# Mutating a nanobody against TolA

The target is the cell envelope integrity inner membrane protein TolA.

Target sequence: MNRKVYLLAATLLIGCQGNDQQSQKQKQEFRVVNSWANDFINAVMGDFSDINEYAGRSCTIRVHQPKGSHKITGMRVVEGDTRLCIAATKAIQAASDKGVLPLTPGPVGEEFPLDINP

Starting nanobody: QVQLQESGGGLVQAGGSLRLSCAASGRVLFLESIAWFRQTPGKEREFVAAIRLADDSTLYADSVKGRLTISRGNAKNTVSLQMNVLKPDDTAVYYCAARPLLFPGRYRYWGQGTQVTVSS

A model of the two together, with the target as the first chain:
């Protein structure tokens, strides 16, 4: 892809320079959550090899995972395709049972959404 | 879990400029990217531009490259689409859309759209 990332530096010459530290903090939070999400997905995908069979379907699950724990303590399906939601719940529970879920970083909190849209 | 609201649409003369804004609320940290799409009556929605929230990298449709610029907005959790040298062919409803971070695939969240009309 186009990697001339930032000629943004040129556009920022005009901008709200007084907010640089707060903007950098939010960018760091997005990076931390993104890195965690990749680890979470990798942990769950070990038991979700059939996810592509659900292409075009969606499922939203709310997960509770206490700080400092590699295990969840609750899941709640909010909405979505019944078969996908059952498969997703099973895969997440299996990863939790194995203790392979990453610890949640501070910005994520103890309850977070999973939007599954293969 | 995420709500999107567009603003900044309107009527503009060919050759003119507009800046669209998309405000995101809710669990914004769980978004991978925010994008703009557009749609004219009788046609499918067309991808315009996207920005990844983790690193601000951008992607543009060939039809708008060099004229439209997607960026983070000045307000928190906003994304802007700067539209320059507008042509009548740019007339459309413009939609803000967001793709979830966890198990990303499709743009799941959509705004209601804002009309852009470019007169000759």
């Amino acid at each position: 892809m186009n990697r001339k990332v930032y000629l943004l530096a040129a556009t920022l010459l005009i901008g709200c320079q007084g907010n640089d530290q707060q903007s950098q903090k939010q960018k760091q939070e997005f990076r931390v959550v993104n890195s965690w999400a990749n680890d979470f997905i990798n942990a769950v995908m070990g038991d979700f090899s059939d996810i592509n069979e659900y292409a075009g379907r969606s499922c939203t699950i709310r997960v509770h995972q206490p700080k400092g724990s590699h295990k969840i303590t609750g899941m709640r399906v909010v909405e979505g395709d019944t078969r996908l939601c059952i498969a997703a719940t099973k895969a997440i529970q299996a990863a939790s049972d194995k203790g392979v879920l990453p610890l949640t970083p501070g910005p994520v909190g103890e309850e977070f959404p999973l939007d599954i849209n293969p | 879990q995420v709500q999107l609201q567009e603003s900044g649409g309107g009527l503009v003369q060919a050759g003119g400029s507009l800046r669209l804004s998309c405000a995101a609320s809710g669990r914004v940290l769980f978004l991978e990217s925010i994008a703009w799409f557009r749609q004219t009556p009788g046609k499918e929605r067309e991808f315009v531009a996207a920005i990844r929230l983790a690193d601000d990298s951008t992607l543009y449709a060939d039809s708008v490259k060099g004229r439209l610029t997607i960026s983070r907005g000045n307000a928190k959790n906003t994304v802007s689409l700067q539209m320059n040298v507008l042509k009548p062919d740019d007339t459309a409803v413009y939609y803000c859309a967001a793709r979830p971070l966890l198990f990303p695939g499709r743009y799941r969240y959509w705004g209601q759209g804002t009309q852009v009309t470019v007169s000759s």

Every structure and binding outcome here comes from computation, not from experiment.

## 1. Leu101→Trp and Gly105→Asp

Honestly, the Leu101→Trp, Gly105→Asp mutant looks like a large step backward in predicted binding from the starting nanobody, our first template. In the binder's CDR3, Leu101 rests against target helix residues Val33, Asn34 and Ala37, while Gly105 grazes target Asn117. The mutant cannot be placed reliably. Tryptophan may be too bulky for that helical surface, but the new aspartate could also be responsible.

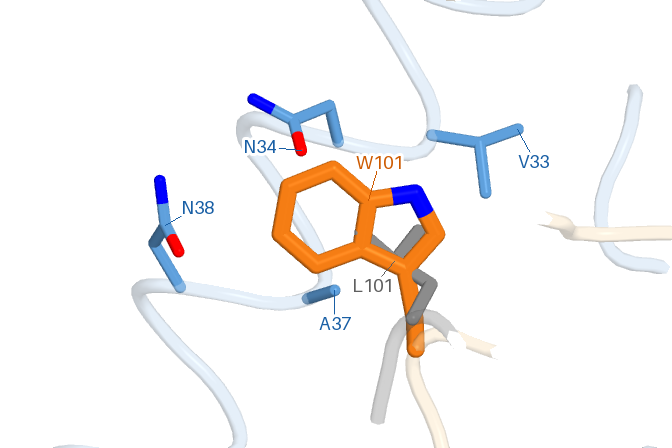
Leu101→Trp overlaid on the template's pose near target Val33, Asn34 and Ala37, with the old side chain gray, the new one orange and target residues blue. Throughout, dashed lines are the polar contacts of just the one model drawn; the text goes by what most predictions agree on, which may be fewer bonds.

## 2. Leu29→Val and Asp55→Val

Leu29→Val with Asp55→Val makes predicted binding much weaker. Leu29 in CDR1 lies against target Glu29, Phe30, Val33 and Pro107, whereas Asp55 in CDR2 has no consistent partner. No trustworthy complex emerges. The shorter, branched valine may not reach the patch that leucine covers, though neither mutation is tested alone.

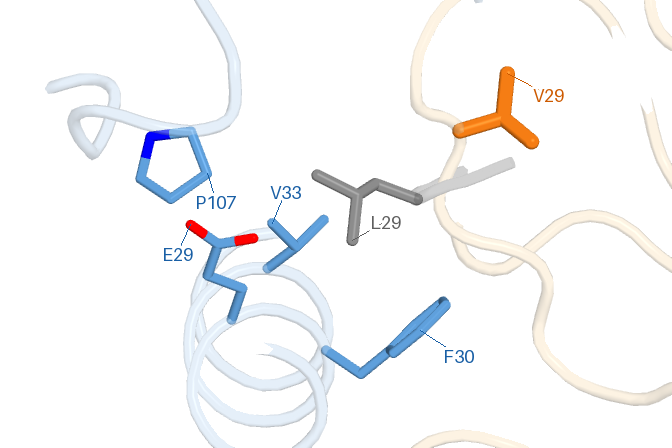
Leu29→Val overlaid on the template's pose beside target Glu29, Phe30, Val33 and Pro107.

## 3. Arg27→Tyr and Leu29→Pro

In the Arg27→Tyr, Leu29→Pro mutant, modelled recognition of the target is far poorer than in the template. Tyr27 in CDR1 keeps arginine's contact with target Pro113 and adds packing and a hydrogen bond to target Arg62. Pro29, however, only skims target Phe30 and Val33. Both mutants lacking Leu29 fare badly, suggesting that its hydrophobic reach matters.

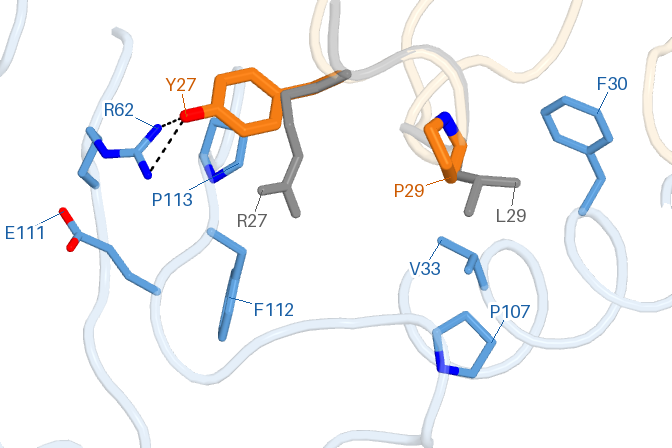
Arg27→Tyr and Leu29→Pro with target Phe30, Val33, Arg62 and Pro113.

## 4. Arg108→Pro and Tyr109→Phe

For Arg108→Pro with Tyr109→Phe, computed binding is much lower. In the template's CDR3, Arg108 forms a salt bridge with target Glu79, and Tyr109 hydrogen-bonds to target Asp115. The mutant's position is uncertain. Losing the charge, losing the hydroxyl or constraining the backbone with proline could each contribute.

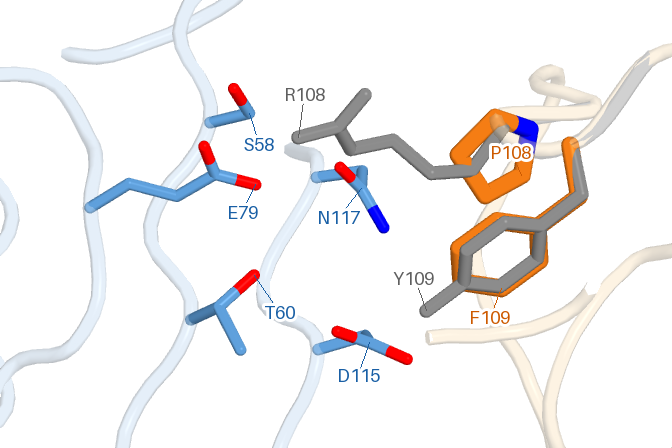
Arg108→Pro and Tyr109→Phe overlaid on the template's pose near target Glu79, Asp115 and Asn117.

## 5. Arg108→Lys

Honestly, the Arg108→Lys mutant looks like a wash in the prediction. Lysine trades arginine's contacts with target Glu79 and Asn117 for a salt bridge to target Asp115. Either positive side chain apparently finds an acidic partner here. The template keeps arginine.

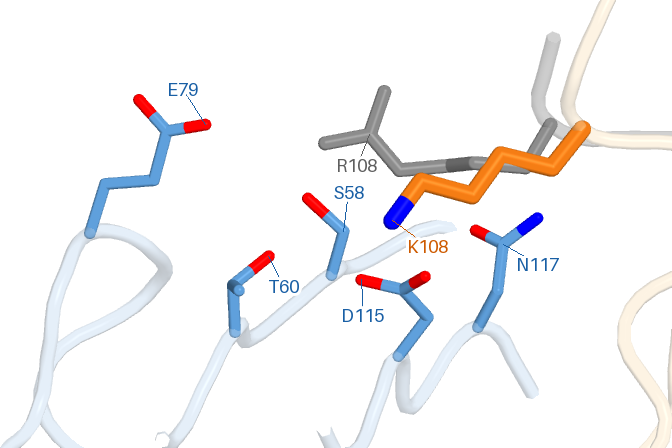
Arg108→Lys with target Glu79, Asp115 and Asn117.

## 6. Phe103→Leu and Pro104→Arg

Phe103→Leu with Pro104→Arg makes expected binding far weaker. Phe103 in CDR3 sits on target Ile41, Val44 and Ile116; leucine loses Val44 and picks up target Phe48 and Ile51. Where Pro104 only brushes Ile41, arginine meets target Ile51 and Pro118 and hydrogen-bonds to Asn52. These contacts do not readily explain the drop, though an aromatic ring may fill the hydrophobic patch better.

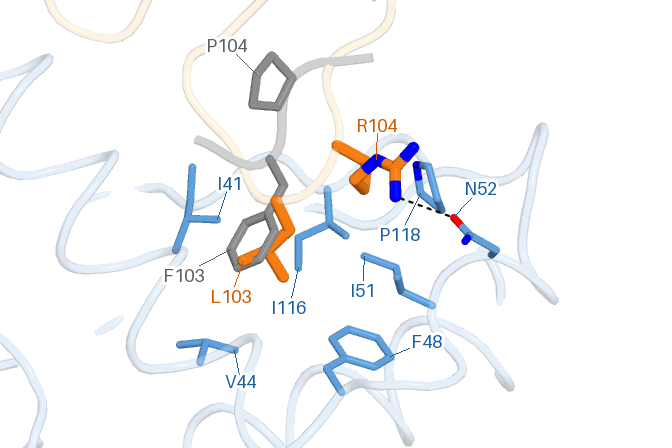
Phe103→Leu and Pro104→Arg with target Ile41, Val44, Ile51, Asn52 and Ile116.

## 7. Phe30→Leu and Glu32→Asn

In the Phe30→Leu, Glu32→Asn mutant, predicted recognition is improved over the template, and both CDR1 mutations carry forward. Binder Phe30 touches target Trp36, Val108, Phe112 and Pro113, while leucine retains only Pro113. Binder Leu102 gains Phe112, and binder Arg27 leaves Pro113. Asn32 lightly meets target Asn34, where glutamate has no stable contact. The contacts give no clear explanation; relief of crowding or removal of a negative charge might help.

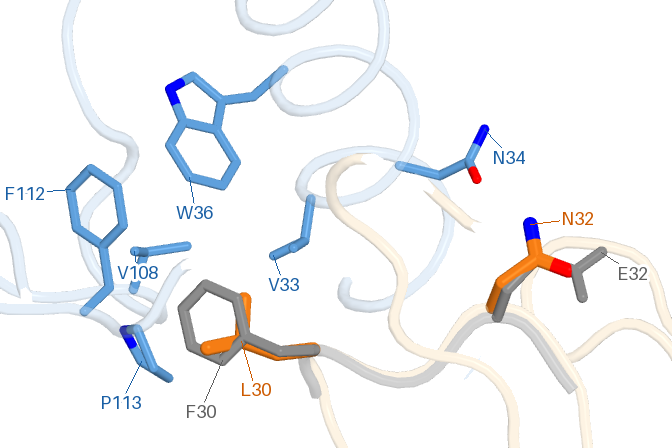
Phe30→Leu and Glu32→Asn with target Asn34, Trp36, Val108, Phe112 and Pro113.

## 8. Leu102→Arg and Arg108→Lys

For Leu102→Arg with Arg108→Lys, predicted binding is much lower, and no dependable pose results. In the template, Leu102 nestles among target Trp36, Ala37, Phe40, Phe112 and Leu114, while Arg108 pairs with target Glu79 and Asp115. Since Lys108 alone is neutral in mutant 5, the likelier cause is the charge that Arg102 brings into a hydrophobic pocket.

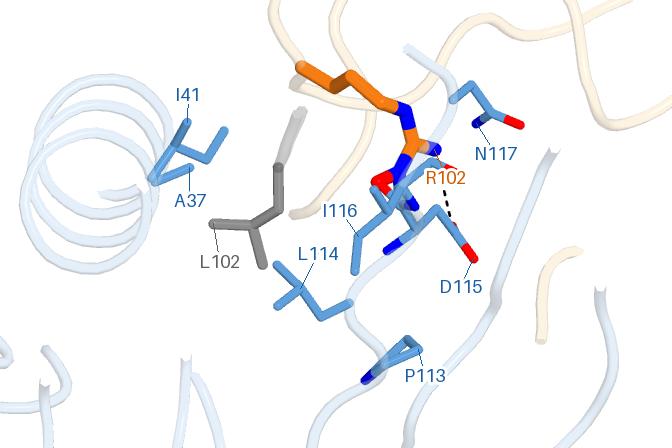
Leu102→Arg with target Ala37, Ile41, Leu114 and Asp115.

## 9. Pro104→Ser

The Pro104→Ser mutant looks like an improvement in modelled binding and becomes the template. Proline's glancing contact with target Ile41 gives way to packing and a hydrogen bond between serine and target Asn117. Binder Phe103 gains a backbone-to-backbone hydrogen bond with Asn117 and reaches target Phe40, while binder Leu102 reaches Ile41. Removing the proline ring plausibly lets CDR3 settle more closely.

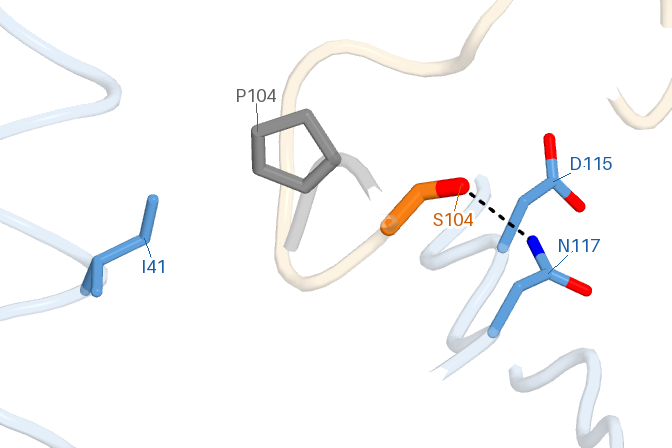
Pro104→Ser with target Ile41, Asp115 and Asn117.

## 10. Leu53→Met and Phe103→Ser

Leu53→Met with Phe103→Ser makes computed binding much weaker. In CDR2, methionine leans on target Phe30 just as leucine does. Phe103 covers target Phe40, Ile41, Val44, Met45, Ile51 and Ile116, but serine merely grazes target Asp115 and Asn117. Binder Val28, Leu30 and Pro100 also lose contacts. Vacating the hydrophobic patch is probably the main cost.

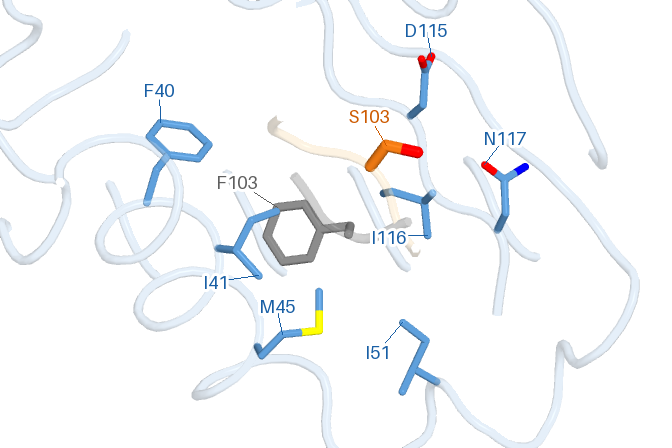
Phe103→Ser with target Phe40, Ile41, Met45, Ile51 and Ile116.

## 11. Pro100→Tyr

In the Pro100→Tyr mutant, predicted recognition is far poorer than in the template. Pro100 in CDR3 rests on target Asp115; tyrosine instead lies against target Pro113 and hydrogen-bonds to its backbone. Despite some gains elsewhere, binder Leu30, Leu102 and Phe103 lose target Pro113, Ile41 and Phe40, respectively. The compact, rigid proline may keep the loop's hydrophobic residues seated.

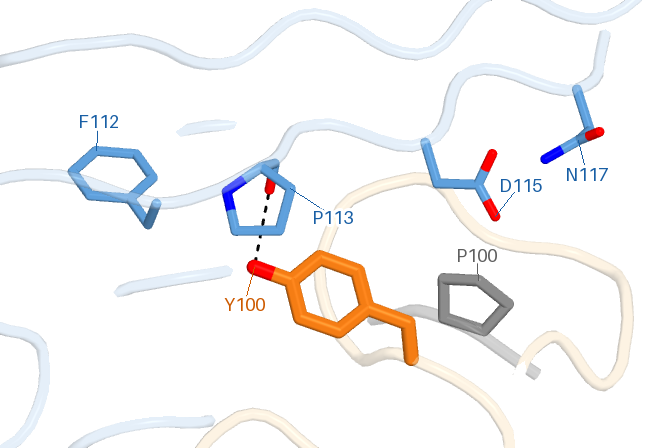
Pro100→Tyr with target Phe112, Pro113 and Asp115.

## 12. Arg27→Met and Leu53→Met

For Arg27→Met with Leu53→Met, expected binding is lower. Although close to the like-charged target Arg62, binder Arg27 hydrogen-bonds to the backbone of target Val108 and Glu111. Met27 offers only packing against target Phe112 and Pro113, and binder Arg106 loses its hydrogen bond to target Ser58. Met53 still touches target Phe30, so the lost polar contacts seem the likelier cause.

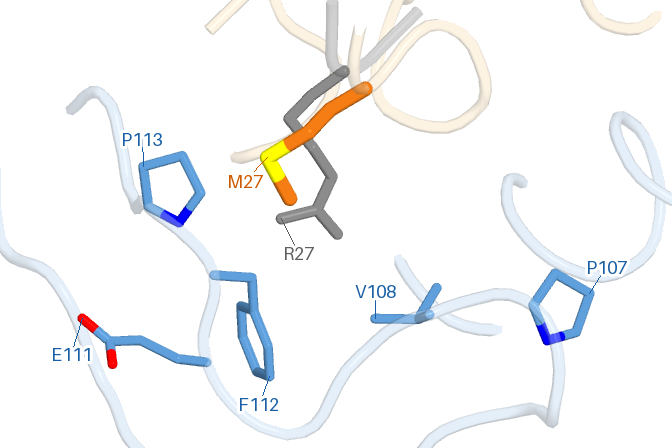
Arg27→Met with target Val108, Glu111, Phe112 and Pro113.

## 13. Arg52→Thr and Phe103→Ser

Honestly, the Arg52→Thr, Phe103→Ser mutant looks like a big step backward in the model. Thr52 in CDR2 gives up only a faint contact with target Asn34. Ser103 hydrogen-bonds to target Asp115 but abandons phenylalanine's hydrophobic patch. As in mutant 10, a small polar group seems a poor substitute for the ring.

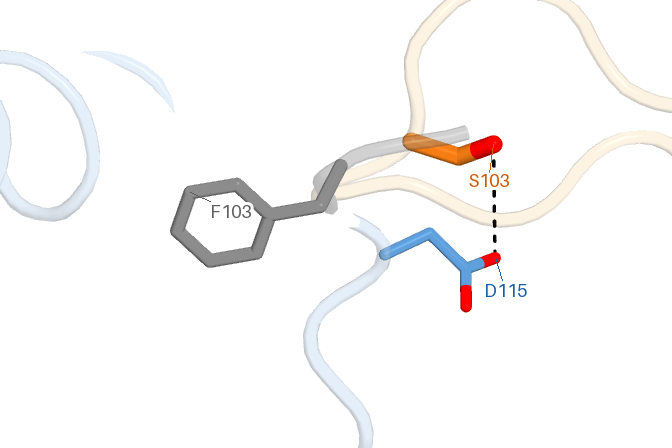
Phe103→Ser beside target Asp115, with the template binder overlaid on the mutant's pose.

## 14. Phe103→Arg and Gly105→Glu

Phe103→Arg with Gly105→Glu makes predicted binding far weaker. Arg103 makes backbone hydrogen bonds with target Asp115 and Asn117, but keeps only Ile41 from the target's hydrophobic patch. Glu105 loses glycine's backbone hydrogen bond with Asn117, and binder Ser104 stops packing there. Charge probably suits the patch poorly, although replacing the flexible glycine may also hurt.

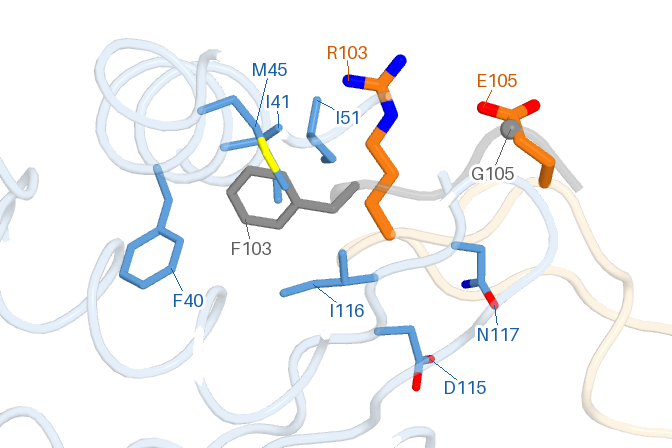
Phe103→Arg and Gly105→Glu with target Phe40, Ile41, Asp115 and Asn117.

## 15. Ala54→Val and Arg108→Lys

In the Ala54→Val, Arg108→Lys mutant, computed recognition is improved, and both mutations join the template. Ala54 in CDR2 touches only target Asn34, while valine extends to Phe30 and Arg31 on the same helix. Lys108 exchanges target Glu79 and Asn117 for a salt bridge to Asp115 and a hydrogen bond to Thr60. Mutant 5 hints that valine's added packing matters more, but that comparison uses an earlier template.

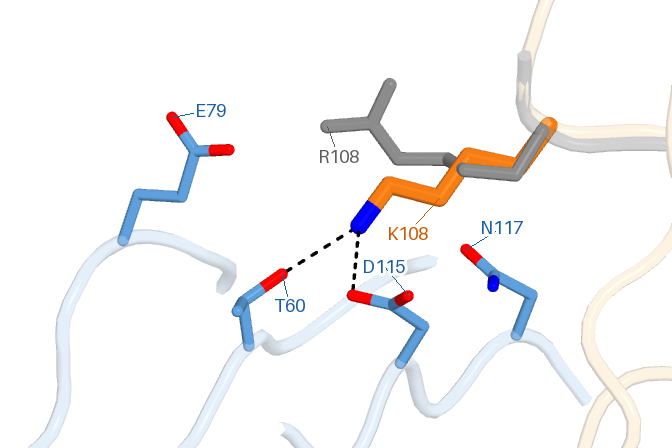
Arg108→Lys with target Thr60, Glu79, Asp115 and Asn117.

## 16. Phe103→Tyr

For Phe103→Tyr, modelled binding is much lower. Tyrosine keeps target Ile41, Met45 and Ile116 and gains Ile51, but loses Phe40 and Val44. Binder Leu102 also leaves Phe40, while binder Ser104 loses its packing and Gly105 its backbone hydrogen bond with target Asn117. The added hydroxyl apparently fits this nonpolar site poorly enough to unsettle neighbouring residues.

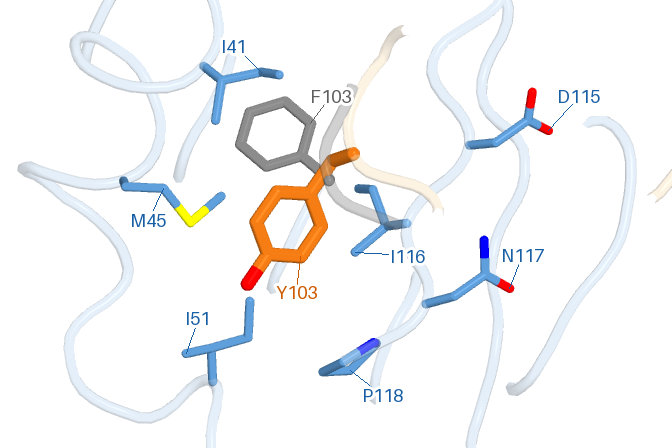
Phe103→Tyr with target Ile41, Met45, Ile51, Ile116 and Asn117.

## The final design and what TolA favors

Mutant 15 is the best design overall, carrying Phe30→Leu, Glu32→Asn, Ala54→Val, Pro104→Ser and Arg108→Lys. It is predicted to bind far better than the starting nanobody, with a confidently modelled interface.

Final sequence: QVQLQESGGGLVQAGGSLRLSCAASGRVLLLNSIAWFRQTPGKEREFVAAIRLVDDSTLYADSVKGRLTISRGNAKNTVSLQMNVLKPDDTAVYYCAARPLLFSGRYKYWGQGTQVTVSS

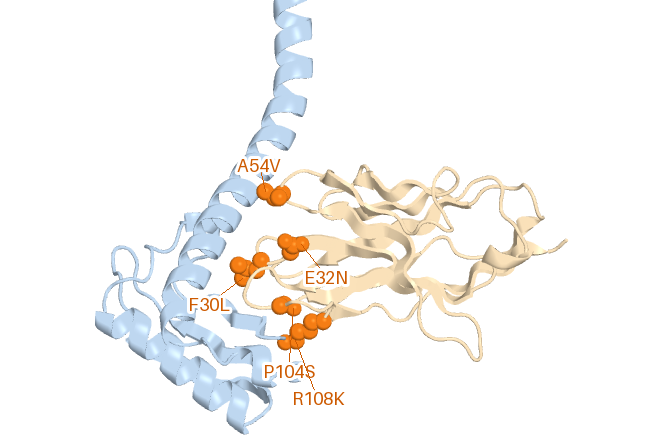
The final complex, with the target pale blue, the binder pale orange and side chains that differ from the start as orange spheres.

The predictions favor a hydrophobic CDR3 core: Leu101 on target Val33 and Ala37, Leu102 among target Trp36, Phe40 and Leu114, and Phe103 on the patch around target Ile41 and Ile116. Beside that core, they favor a compact proline at binder position 100 and small residues at 104 and 105 that hydrogen-bond with target Asn117. A positive side chain at 108 and the hydroxyl of Tyr109 suit target Asp115.

In the binder's other loops, the preferred design places Leu29, Leu53 and Val54 around target Phe30, uses Arg27 to hydrogen-bond to the target backbone, and combines Leu30 with Asn32. These preferences are less certain because they come from paired mutations.

The predictions argue most directly against tyrosine at binder positions 100 and 103. Paired mutations also warn against charge at 102 or 103, a smaller side chain at 29 or 103, and extra bulk at 101. New hydrogen bonds are not expected to make up for unseating the hydrophobic core.